The target was a polyketide cyclase from Mycobacteriaceae. Its site spanned several strands and adjoining loops, a surface mixing hydrophobic and charged side chains.

Target sequence: MRLTTAFFANRAEVVDDMLNVQGGFWVSTTVDPDAEFFMCDAVVLCECVPEDIGREYTLVIDGEGPTGLRLPAISHTFTVSGPSQFMCLPATALPIERGGGFHRYRFRIDGQHELVDVRLAVRLSFS

Starting antibody Fv: VH: QVQLVQSGAEVKKPGASVKVSCKASGYTFFLYTIHWVRQAPGQGLEWMGYIQPQTGGTKYNEKFKGKATMTSDTSASTAYMELSSLRSDDTAVYYCARFGLYTYGFGYWGQGTTVTVSS VL: DIVMTQSPSTLSASVGDRVTITCKASQSIDDELAWYQQKPGKAPKLLISDASKLQSGVPSRFSGSGSGTEFTLTISSLQPDDFATYFCQQDIDLSRTFGQGTKLEIK

Modelled complex:
Amino acid sequence: MRLTTAFFANRAEVVDDMLNVQGGFWVSTTVDPDAEFFMCDAVVLCECVPEDIGREYTLVIDGEGPTGLRLPAISHTFTVSGPSQFMCLPATALPIERGGGFHRYRFRIDGQHELVDVRLAVRLSFS
Amino acid sequence: QVQLVQSGAEVKKPGASVKVSCKASGYTFFLYTIHWVRQAPGQGLEWMGYIQPQTGGTKYNEKFKGKATMTSDTSASTAYMELSSLRSDDTAVYYCARFGLYTYGFGYWGQGTTVTVSS
Amino acid sequence: DIVMTQSPSTLSASVGDRVTITCKASQSIDDELAWYQQKPGKAPKLLISDASKLQSGVPSRFSGSGSGTEFTLTISSLQPDDFATYFCQQDIDLSRTFGQGTKLEIK
Repeated sequence: MRLTTAFFANRAEVVDDMLNVQGGFWVSTTVDPDAEFFMCDAVVLCECVPEDIGREYTLVIDGEGPTGLRLPAISHTFTVSGPSQFMCLPATALPIERGGGFHRYRFRIDGQHELVDVRLAVRLSFS
Repeated sequence: QVQLVQSGAEVKKPGASVKVSCKASGYTFFLYTIHWVRQAPGQGLEWMGYIQPQTGGTKYNEKFKGKATMTSDTSASTAYMELSSLRSDDTAVYYCARFGLYTYGFGYWGQGTTVTVSS
Repeated sequence: DIVMTQSPSTLSASVGDRVTITCKASQSIDDELAWYQQKPGKAPKLLISDASKLQSGVPSRFSGSGSGTEFTLTISSLQPDDFATYFCQQDIDLSRTFGQGTKLEIK
């Protein structure tokens, strides 16, 4: 199996085997100055071969802040049901380094080398 | 400062269960996965699995599936591991752990909980 | 699962000696290797991450090297506080497999 696409969205869901997205493919997000995380829906597409059907895999999302700070990993275990798979991780809190800046989130299947990078500018709001 | 403080030693009979707690402080609890590691007397370290407090998601080493159940309570900043159907070879020290700064290595450890299973 | 094999199982040495402990992985783990020190009755302490990255507060006499399948932990000049058991661990996947440990004893 192979990850092909990953992005953050305001809202995402799979309806009738199609992906519905509101406000996807973030390049930035805005948080309060003392925030430790942001909320998102995370979207992933996998290309699967027939041998993958019925097999269990674990998606891992890990991150790195602008100073190299390792951020907590989020994992999601799933079973492949078809040749292409949309995964929506709704209402997910992803950690940030305090103070904002450029962040890097890596999406991968556990035990595989290849990954999809999602880079995100975390901006601070004025209050 | 990140701290993981575990519950006290337990002595149990075969067939009983035990629930070990790991209370976290010094960080935002639900954002970090808690791992559990076993060390039998005179033996090395064995990774048992983790609980992801944000989602309730778990992953277990196959060796411990059906033996261990990992849960968490975010309102108490506490992770739990329950061992069921205890046998004498479940006698061990059980650690909770969290990865450290700048690494996915376990930089933070609880003090360990000794579980003794004897008839 | 990725098997981690340490050598030697036991090492006898004197204060001031240079000691080396080896860890081998059953498949490539790139540089995703950690080293731990454990003293009797205590939790393990992380010494080195990413094969060679010394952790804060760890004395500079400790160093790590290697990549792929073969890794070493070196103590350049052994001190009395260094007599302990040492474990390697892969962290390239979620299984987090440990080596069996190396006990470093005073000669």

All structures and changes in binding described here were predicted by computation, and none was measured. Numbering runs sequentially along each chain, with antibody residues labelled heavy or light.

At the start, heavy CDR1 lay against target Glu36, Phe37, Pro72, Ala93 and Pro95, and heavy CDR2 met target Ile74, Ser75 and Ala93. Heavy CDR3 covered target Asp62 and Gly68 through Arg70, while the light chain reached target Val60, Asp110 and His113. Each mutant was made from, and compared with, the best design so far, called the baseline.

Heavy Gln54Glu/Tyr102Leu was predicted to diminish binding sharply. Heavy Gln54 had hydrogen-bonded to the backbone of target Ala93, and heavy Tyr102 had rested against target Gly68 and Leu69. Glutamate lacks glutamine's hydrogen-bond donor, and leucine lacks a flat ring to lay over glycine. Either loss could have mattered, but the mutant could not be placed reliably on the target, and it was set aside.

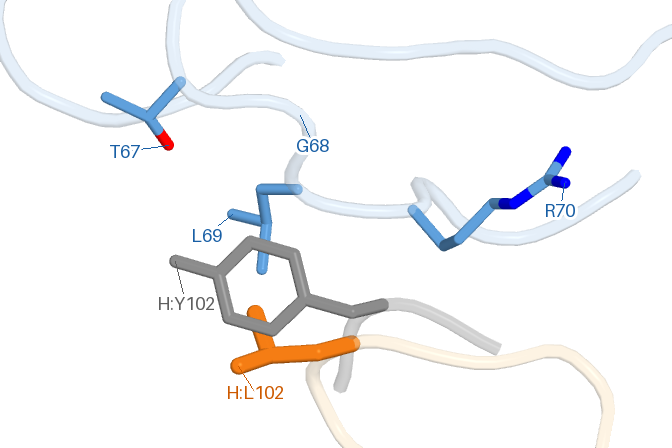
Heavy Tyr102Leu is laid onto the earlier pose, with the old side chain gray, the new one orange, and target Thr67, Gly68, Leu69 and Arg70 blue. In every panel, a dashed line is a polar contact in that particular model; some don't hold up in repeat predictions, and the text doesn't count them.

Light Ile92Phe was predicted to boost binding and became the baseline. In CDR3, the isoleucine had only grazed target Arg108. The phenylalanine settled against target Gly111 and His113, and its backbone hydrogen-bonded to that arginine. Elsewhere, light Asp50 gained a salt bridge with target Arg70. The longer side chain probably helped by reaching a loop that isoleucine had left uncovered.

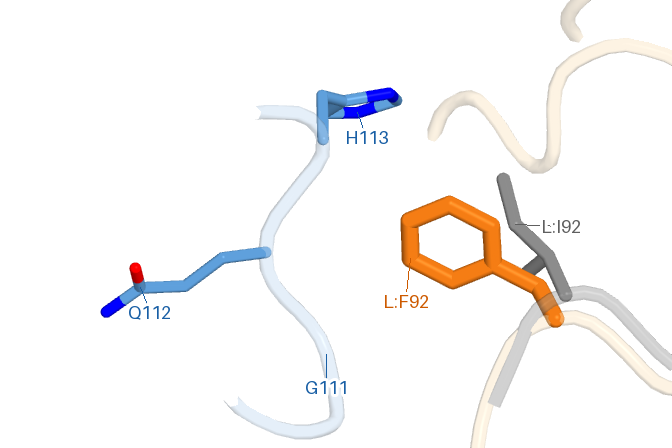
Light Ile92Phe is shown with target Gly111, Gln112 and His113.

Heavy Phe30Leu/Phe99Tyr underperformed in silico and was dropped. Heavy Phe30 had packed against target Phe37 and Ala93, whereas leucine held no lasting contact. Heavy Tyr99 merely brushed target Pro72 and Ala73, hardly more than the phenylalanine had done. Lost hydrophobic packing was a plausible cause, although a cost from the new hydroxyl could not be excluded.

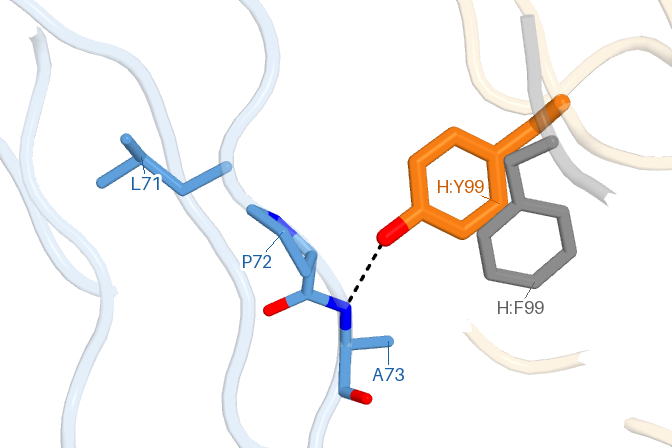
Heavy Phe99Tyr appears beside target Leu71, Pro72 and Ala73.

For heavy Gln54Ile, the predicted effect was neutral, so the baseline stood. Isoleucine gave up the hydrogen bond to target Ala93 and scarcely reached that residue. Other contacts shifted both ways: heavy Tyr50 lost its bond to target Ser75, for example, while heavy Gln52 gained one to the backbone of target Ala73. The glutamine at heavy 54 thus seemed replaceable, perhaps because its neighbours could compensate.

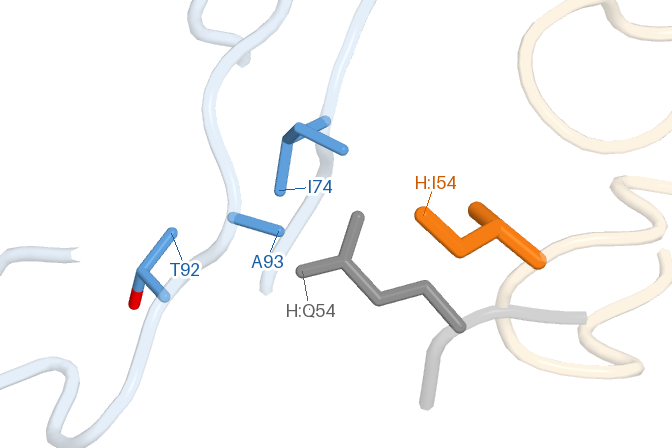
Heavy Gln54Ile is drawn with target Ile74, Thr92 and Ala93.

Heavy Tyr104Phe left predicted binding about the same and was not kept. In this baseline, the CDR3 tyrosine lay against target Asp62 and Arg70 and hydrogen-bonded to the backbone of target Gly63 and Leu71. Phenylalanine lost those bonds but extended its packing across target Leu71, Pro72 and Ala73, and light Glu32 formed a salt bridge with target Arg70. These gains may have offset the missing hydroxyl.

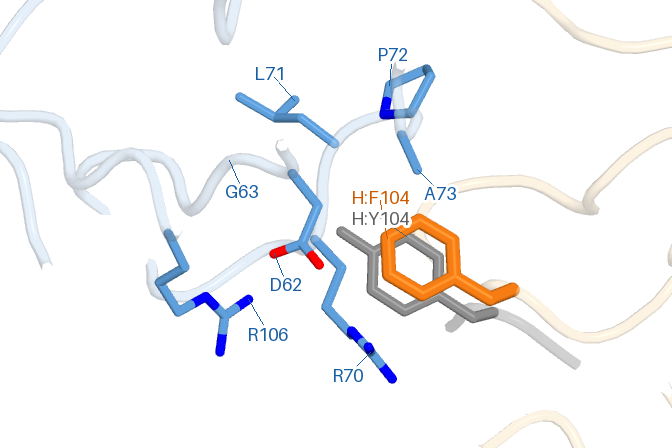
Heavy Tyr104Phe sits among target Asp62, Gly63, Arg70, Leu71, Pro72 and Ala73.

The predicted effect of heavy Gln54Tyr/light Phe92Leu was strongly negative, and both mutations were discarded. The original residues had engaged target Ala93 and the loop bearing target His113, respectively, but no dependable model of the mutant complex emerged. Leucine may have surrendered the reach of phenylalanine, or tyrosine may have been too bulky for heavy CDR2.

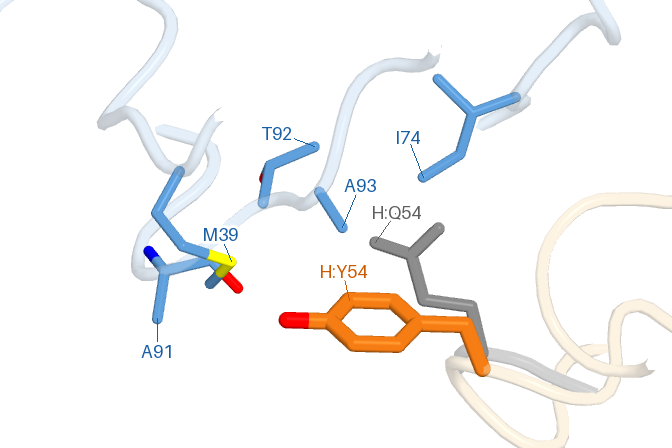
Heavy Gln54Tyr is superimposed on the earlier pose near target Met39, Ile74, Thr92 and Ala93.

Heavy Leu31Phe/Thr33Met outperformed the baseline in silico, and both CDR1 mutations were carried forward. Where leucine had contacted only target Phe37, heavy Phe31 also covered target Pro72 and Pro95, whose rings make good partners for an aromatic face. Heavy Met33 just skimmed target Ala73 and Ser75. Among other shifts, heavy Phe30 lost its packing and heavy Lys59 gained a salt bridge with target Asp110. The contacts changed more at heavy 31 than at heavy 33, but neither mutation was tested alone.

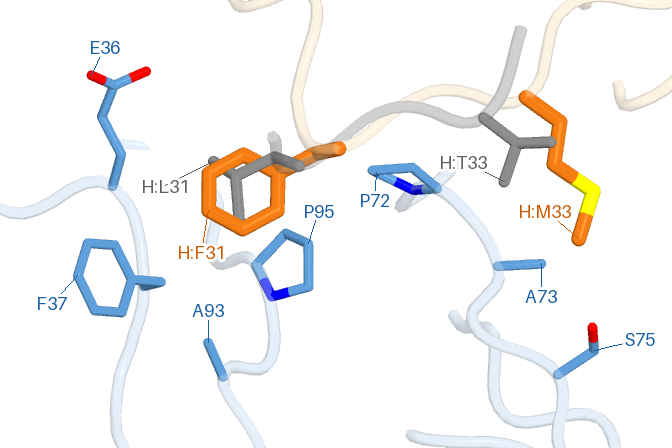
Heavy Leu31Phe/Thr33Met is shown with target Phe37, Pro72, Ala73, Ser75 and Pro95.

Light Ser28Asp made no clear difference to predicted binding and was left out. This CDR1 position hydrogen-bonded to target His113 through its backbone, so the bond survived the change of side chain. Aspartate added some packing against the histidine, apparently to little effect.

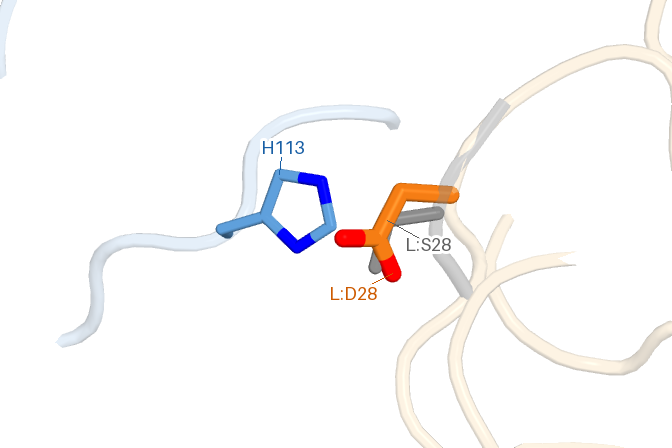
Light Ser28Asp appears next to target His113.

Heavy Tyr32Trp performed on a par with the baseline in silico, and the tyrosine stayed. Both rings rested on target Pro72, so the larger indole found no new partner. Some contacts elsewhere lapsed, including that of heavy Thr55 with target Ile74, without an evident cost.

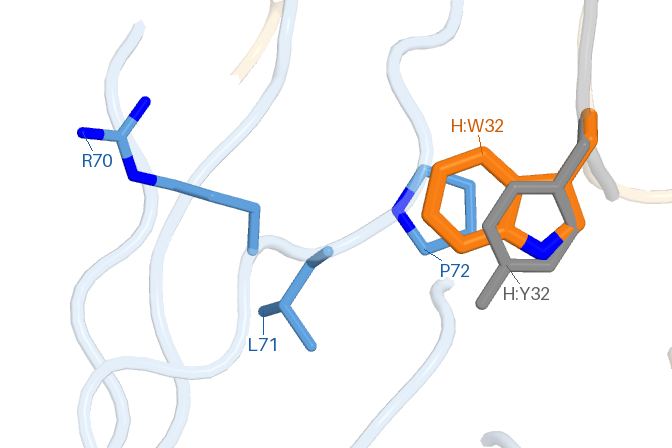
Heavy Tyr32Trp is drawn beside target Arg70, Leu71 and Pro72.

Light Ile29Leu/Asp93Tyr had a neutral predicted effect and was not adopted. Light Asp93 had sat close to the like charge of target Asp110; tyrosine removed that repulsion and leaned on target Gly111. Light Leu29 lost the isoleucine's faint contact with target His113. Any benefit may have been cancelled by the loss of salt bridges from heavy Lys59 to target Asp110 and from light Glu32 to target Arg108.

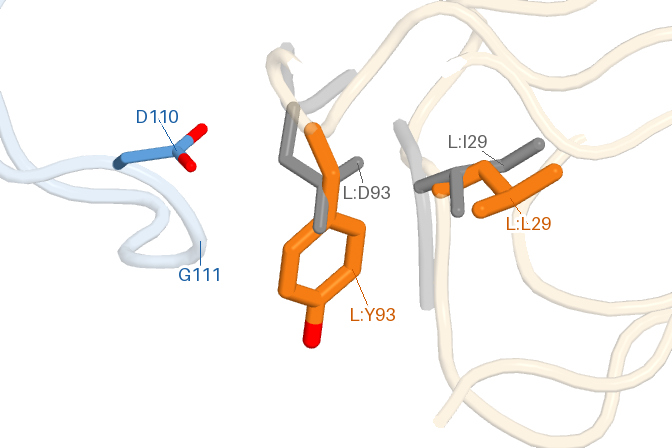
Light Ile29Leu/Asp93Tyr is shown with target Asp110 and Gly111.

Heavy Gln54Met/Tyr104Arg underperformed by a wide margin in silico and was rejected. Methionine exchanged the bond to target Ala93 for packing on target Ile74. Heavy Arg104 formed a salt bridge with target Asp62, but sacrificed the tyrosine's packing and hydrogen bonds and brought positive charge near target Arg106 and Arg108. That acid's basic neighbours probably made it a poor place for a cation, though the methionine's share remained unknown.

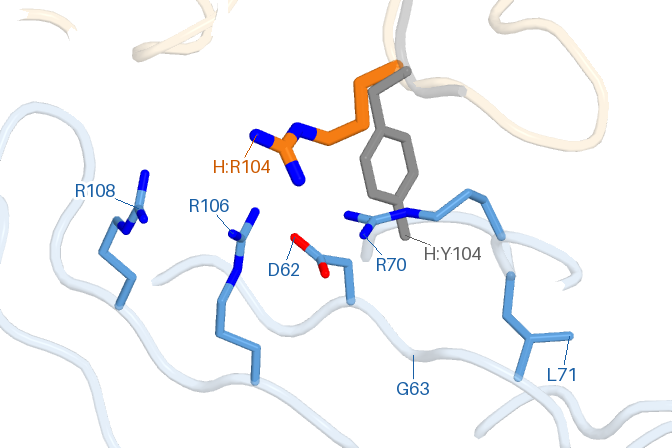
Heavy Tyr104Arg sits among target Asp62, Arg70, Arg106 and Arg108.

For heavy Phe99Gln, the predicted effect was positive, making this mutant the baseline. The CDR3 phenylalanine had by then come to lie against target Arg70 and Pro72; glutamine instead hydrogen-bonded to the backbone of that arginine. Heavy Phe31 also traded target Pro72 for Ala93, and light Glu32 lost its salt bridge with target Arg108. An amide that could satisfy the target's backbone seemed to suit this spot better than a ring.

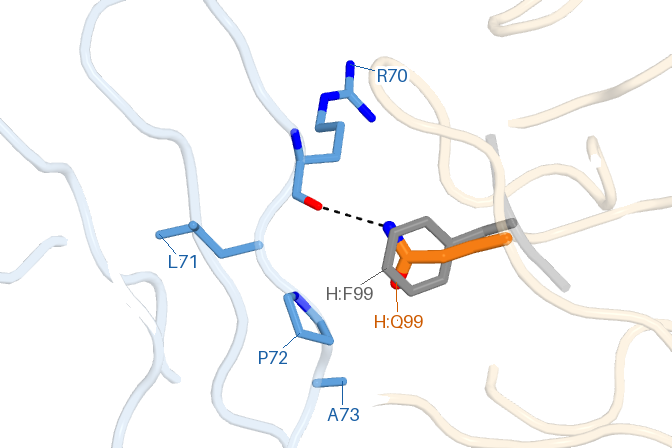
Heavy Phe99Gln appears with target Arg70, Leu71, Pro72 and Ala73.

Heavy Tyr102Ser/Tyr104Lys was predicted to diminish binding and was not retained. Serine made only glancing contact with target Gly68 and Leu69, which the ring had covered. Lysine still lay along target Arg70, but placed its charge near that residue and target Arg108. Heavy Gln99 and Leu101 both lost their bonds to the backbone of target Arg70, suggesting that the two mutations together loosened much of CDR3.

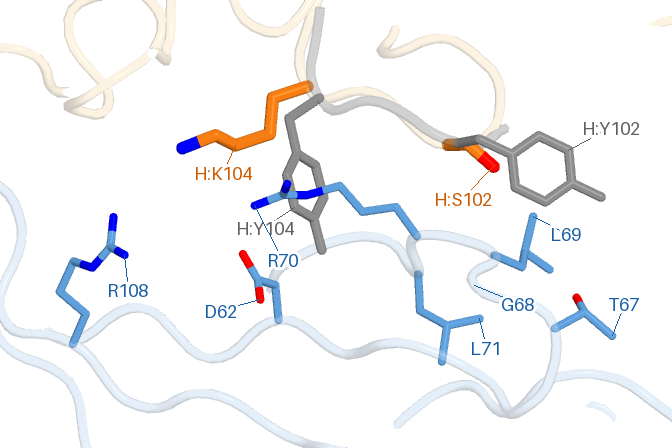
Heavy Tyr102Ser/Tyr104Lys is drawn with target Asp62, Gly68, Leu69, Arg70 and Arg108.

Light Phe92Arg roughly matched the baseline in silico, so phenylalanine remained. The ring's packing across target Gly111, Gln112 and His113 gave way to a hydrogen bond with the backbone of target Gln112, while light Ser28 and Asp30 lost their bonds to the histidine. A long polar side chain apparently offered another way of reaching the same loop.

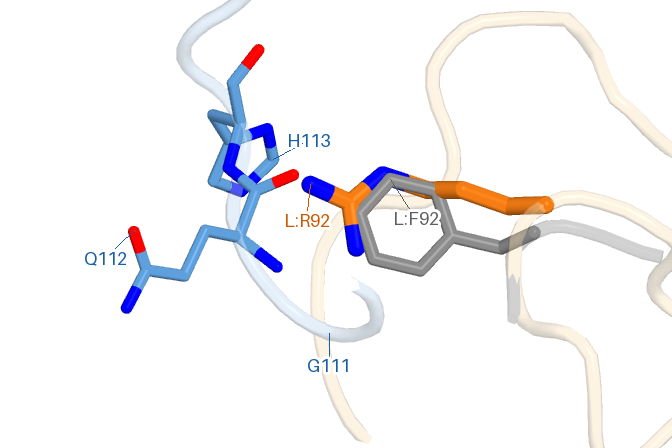
Light Phe92Arg is shown beside target Gly111, Gln112 and His113.

With heavy Phe31Trp/light Asp30Asn, predicted binding was essentially unchanged, and neither mutation was kept. Tryptophan preserved the packing on target Phe37, Ala93 and Pro95, added target Pro72 and hydrogen-bonded to target Glu36. Asparagine bonded to target His113 as aspartate had. The contacts did not explain why the added interactions brought no gain.

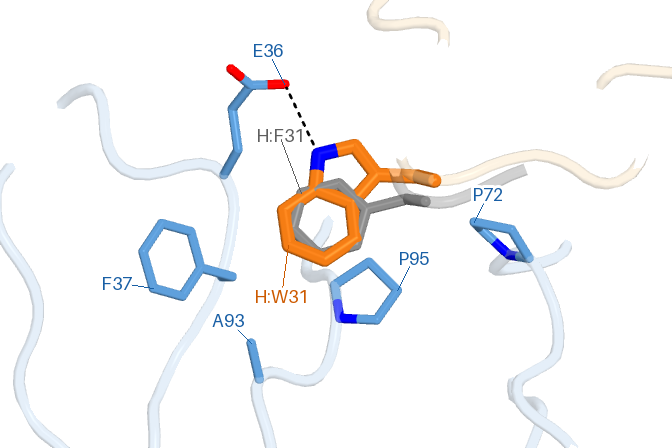
Heavy Phe31Trp appears among target Glu36, Phe37, Pro72, Ala93 and Pro95.

The best design overall combined heavy Leu31Phe/Thr33Met/Phe99Gln with light Ile92Phe, and it far outperformed the start in silico, with a confidently modelled interface.

Final sequence: VH: QVQLVQSGAEVKKPGASVKVSCKASGYTFFFYMIHWVRQAPGQGLEWMGYIQPQTGGTKYNEKFKGKATMTSDTSASTAYMELSSLRSDDTAVYYCARQGLYTYGFGYWGQGTTVTVSS VL: DIVMTQSPSTLSASVGDRVTITCKASQSIDDELAWYQQKPGKAPKLLISDASKLQSGVPSRFSGSGSGTEFTLTISSLQPDDFATYFCQQDFDLSRTFGQGTKLEIK

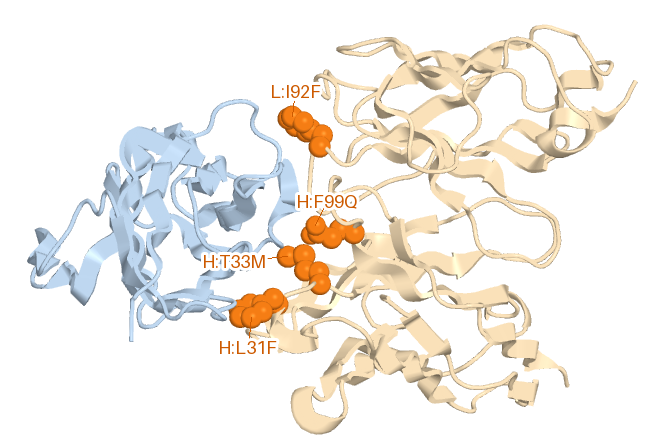
The whole final complex shows the target in pale blue, the antibody in pale orange and the side chains that differ from the start as orange spheres.

Taken together, the predictions favored a binder that laid aromatic rings over this target and hydrogen-bonded to its exposed backbone. In heavy CDR3, that meant Gln99 and Leu101 bonding to the backbone of target Arg70, with heavy Tyr102 over target Gly68 and Leu69, and tyrosine or phenylalanine at heavy 104. Around target Phe37 and Pro95, they favored phenylalanine or tryptophan at heavy 31, seen only alongside heavy Met33, while tyrosine or tryptophan at heavy 32 covered target Pro72. Light 92 fared best with a side chain long enough to reach the loop around target Gln112, either phenylalanine or arginine. Heavy Tyr50 and Gln52, light Leu94, and the acidic light Glu32 and Asp50 facing the target's arginines supplied further contacts, though none was varied.

The predictions disfavored mutants that put a positive charge at heavy 104, near those arginines, or replaced the rings at heavy 30, heavy 102 or light 92 with smaller side chains. Heavy 54 tolerated isoleucine, but glutamate, tyrosine and methionine each appeared in a mutant with a large predicted loss. All of these warnings came from paired mutations, so they marked changes to avoid without fixing the blame on any single residue.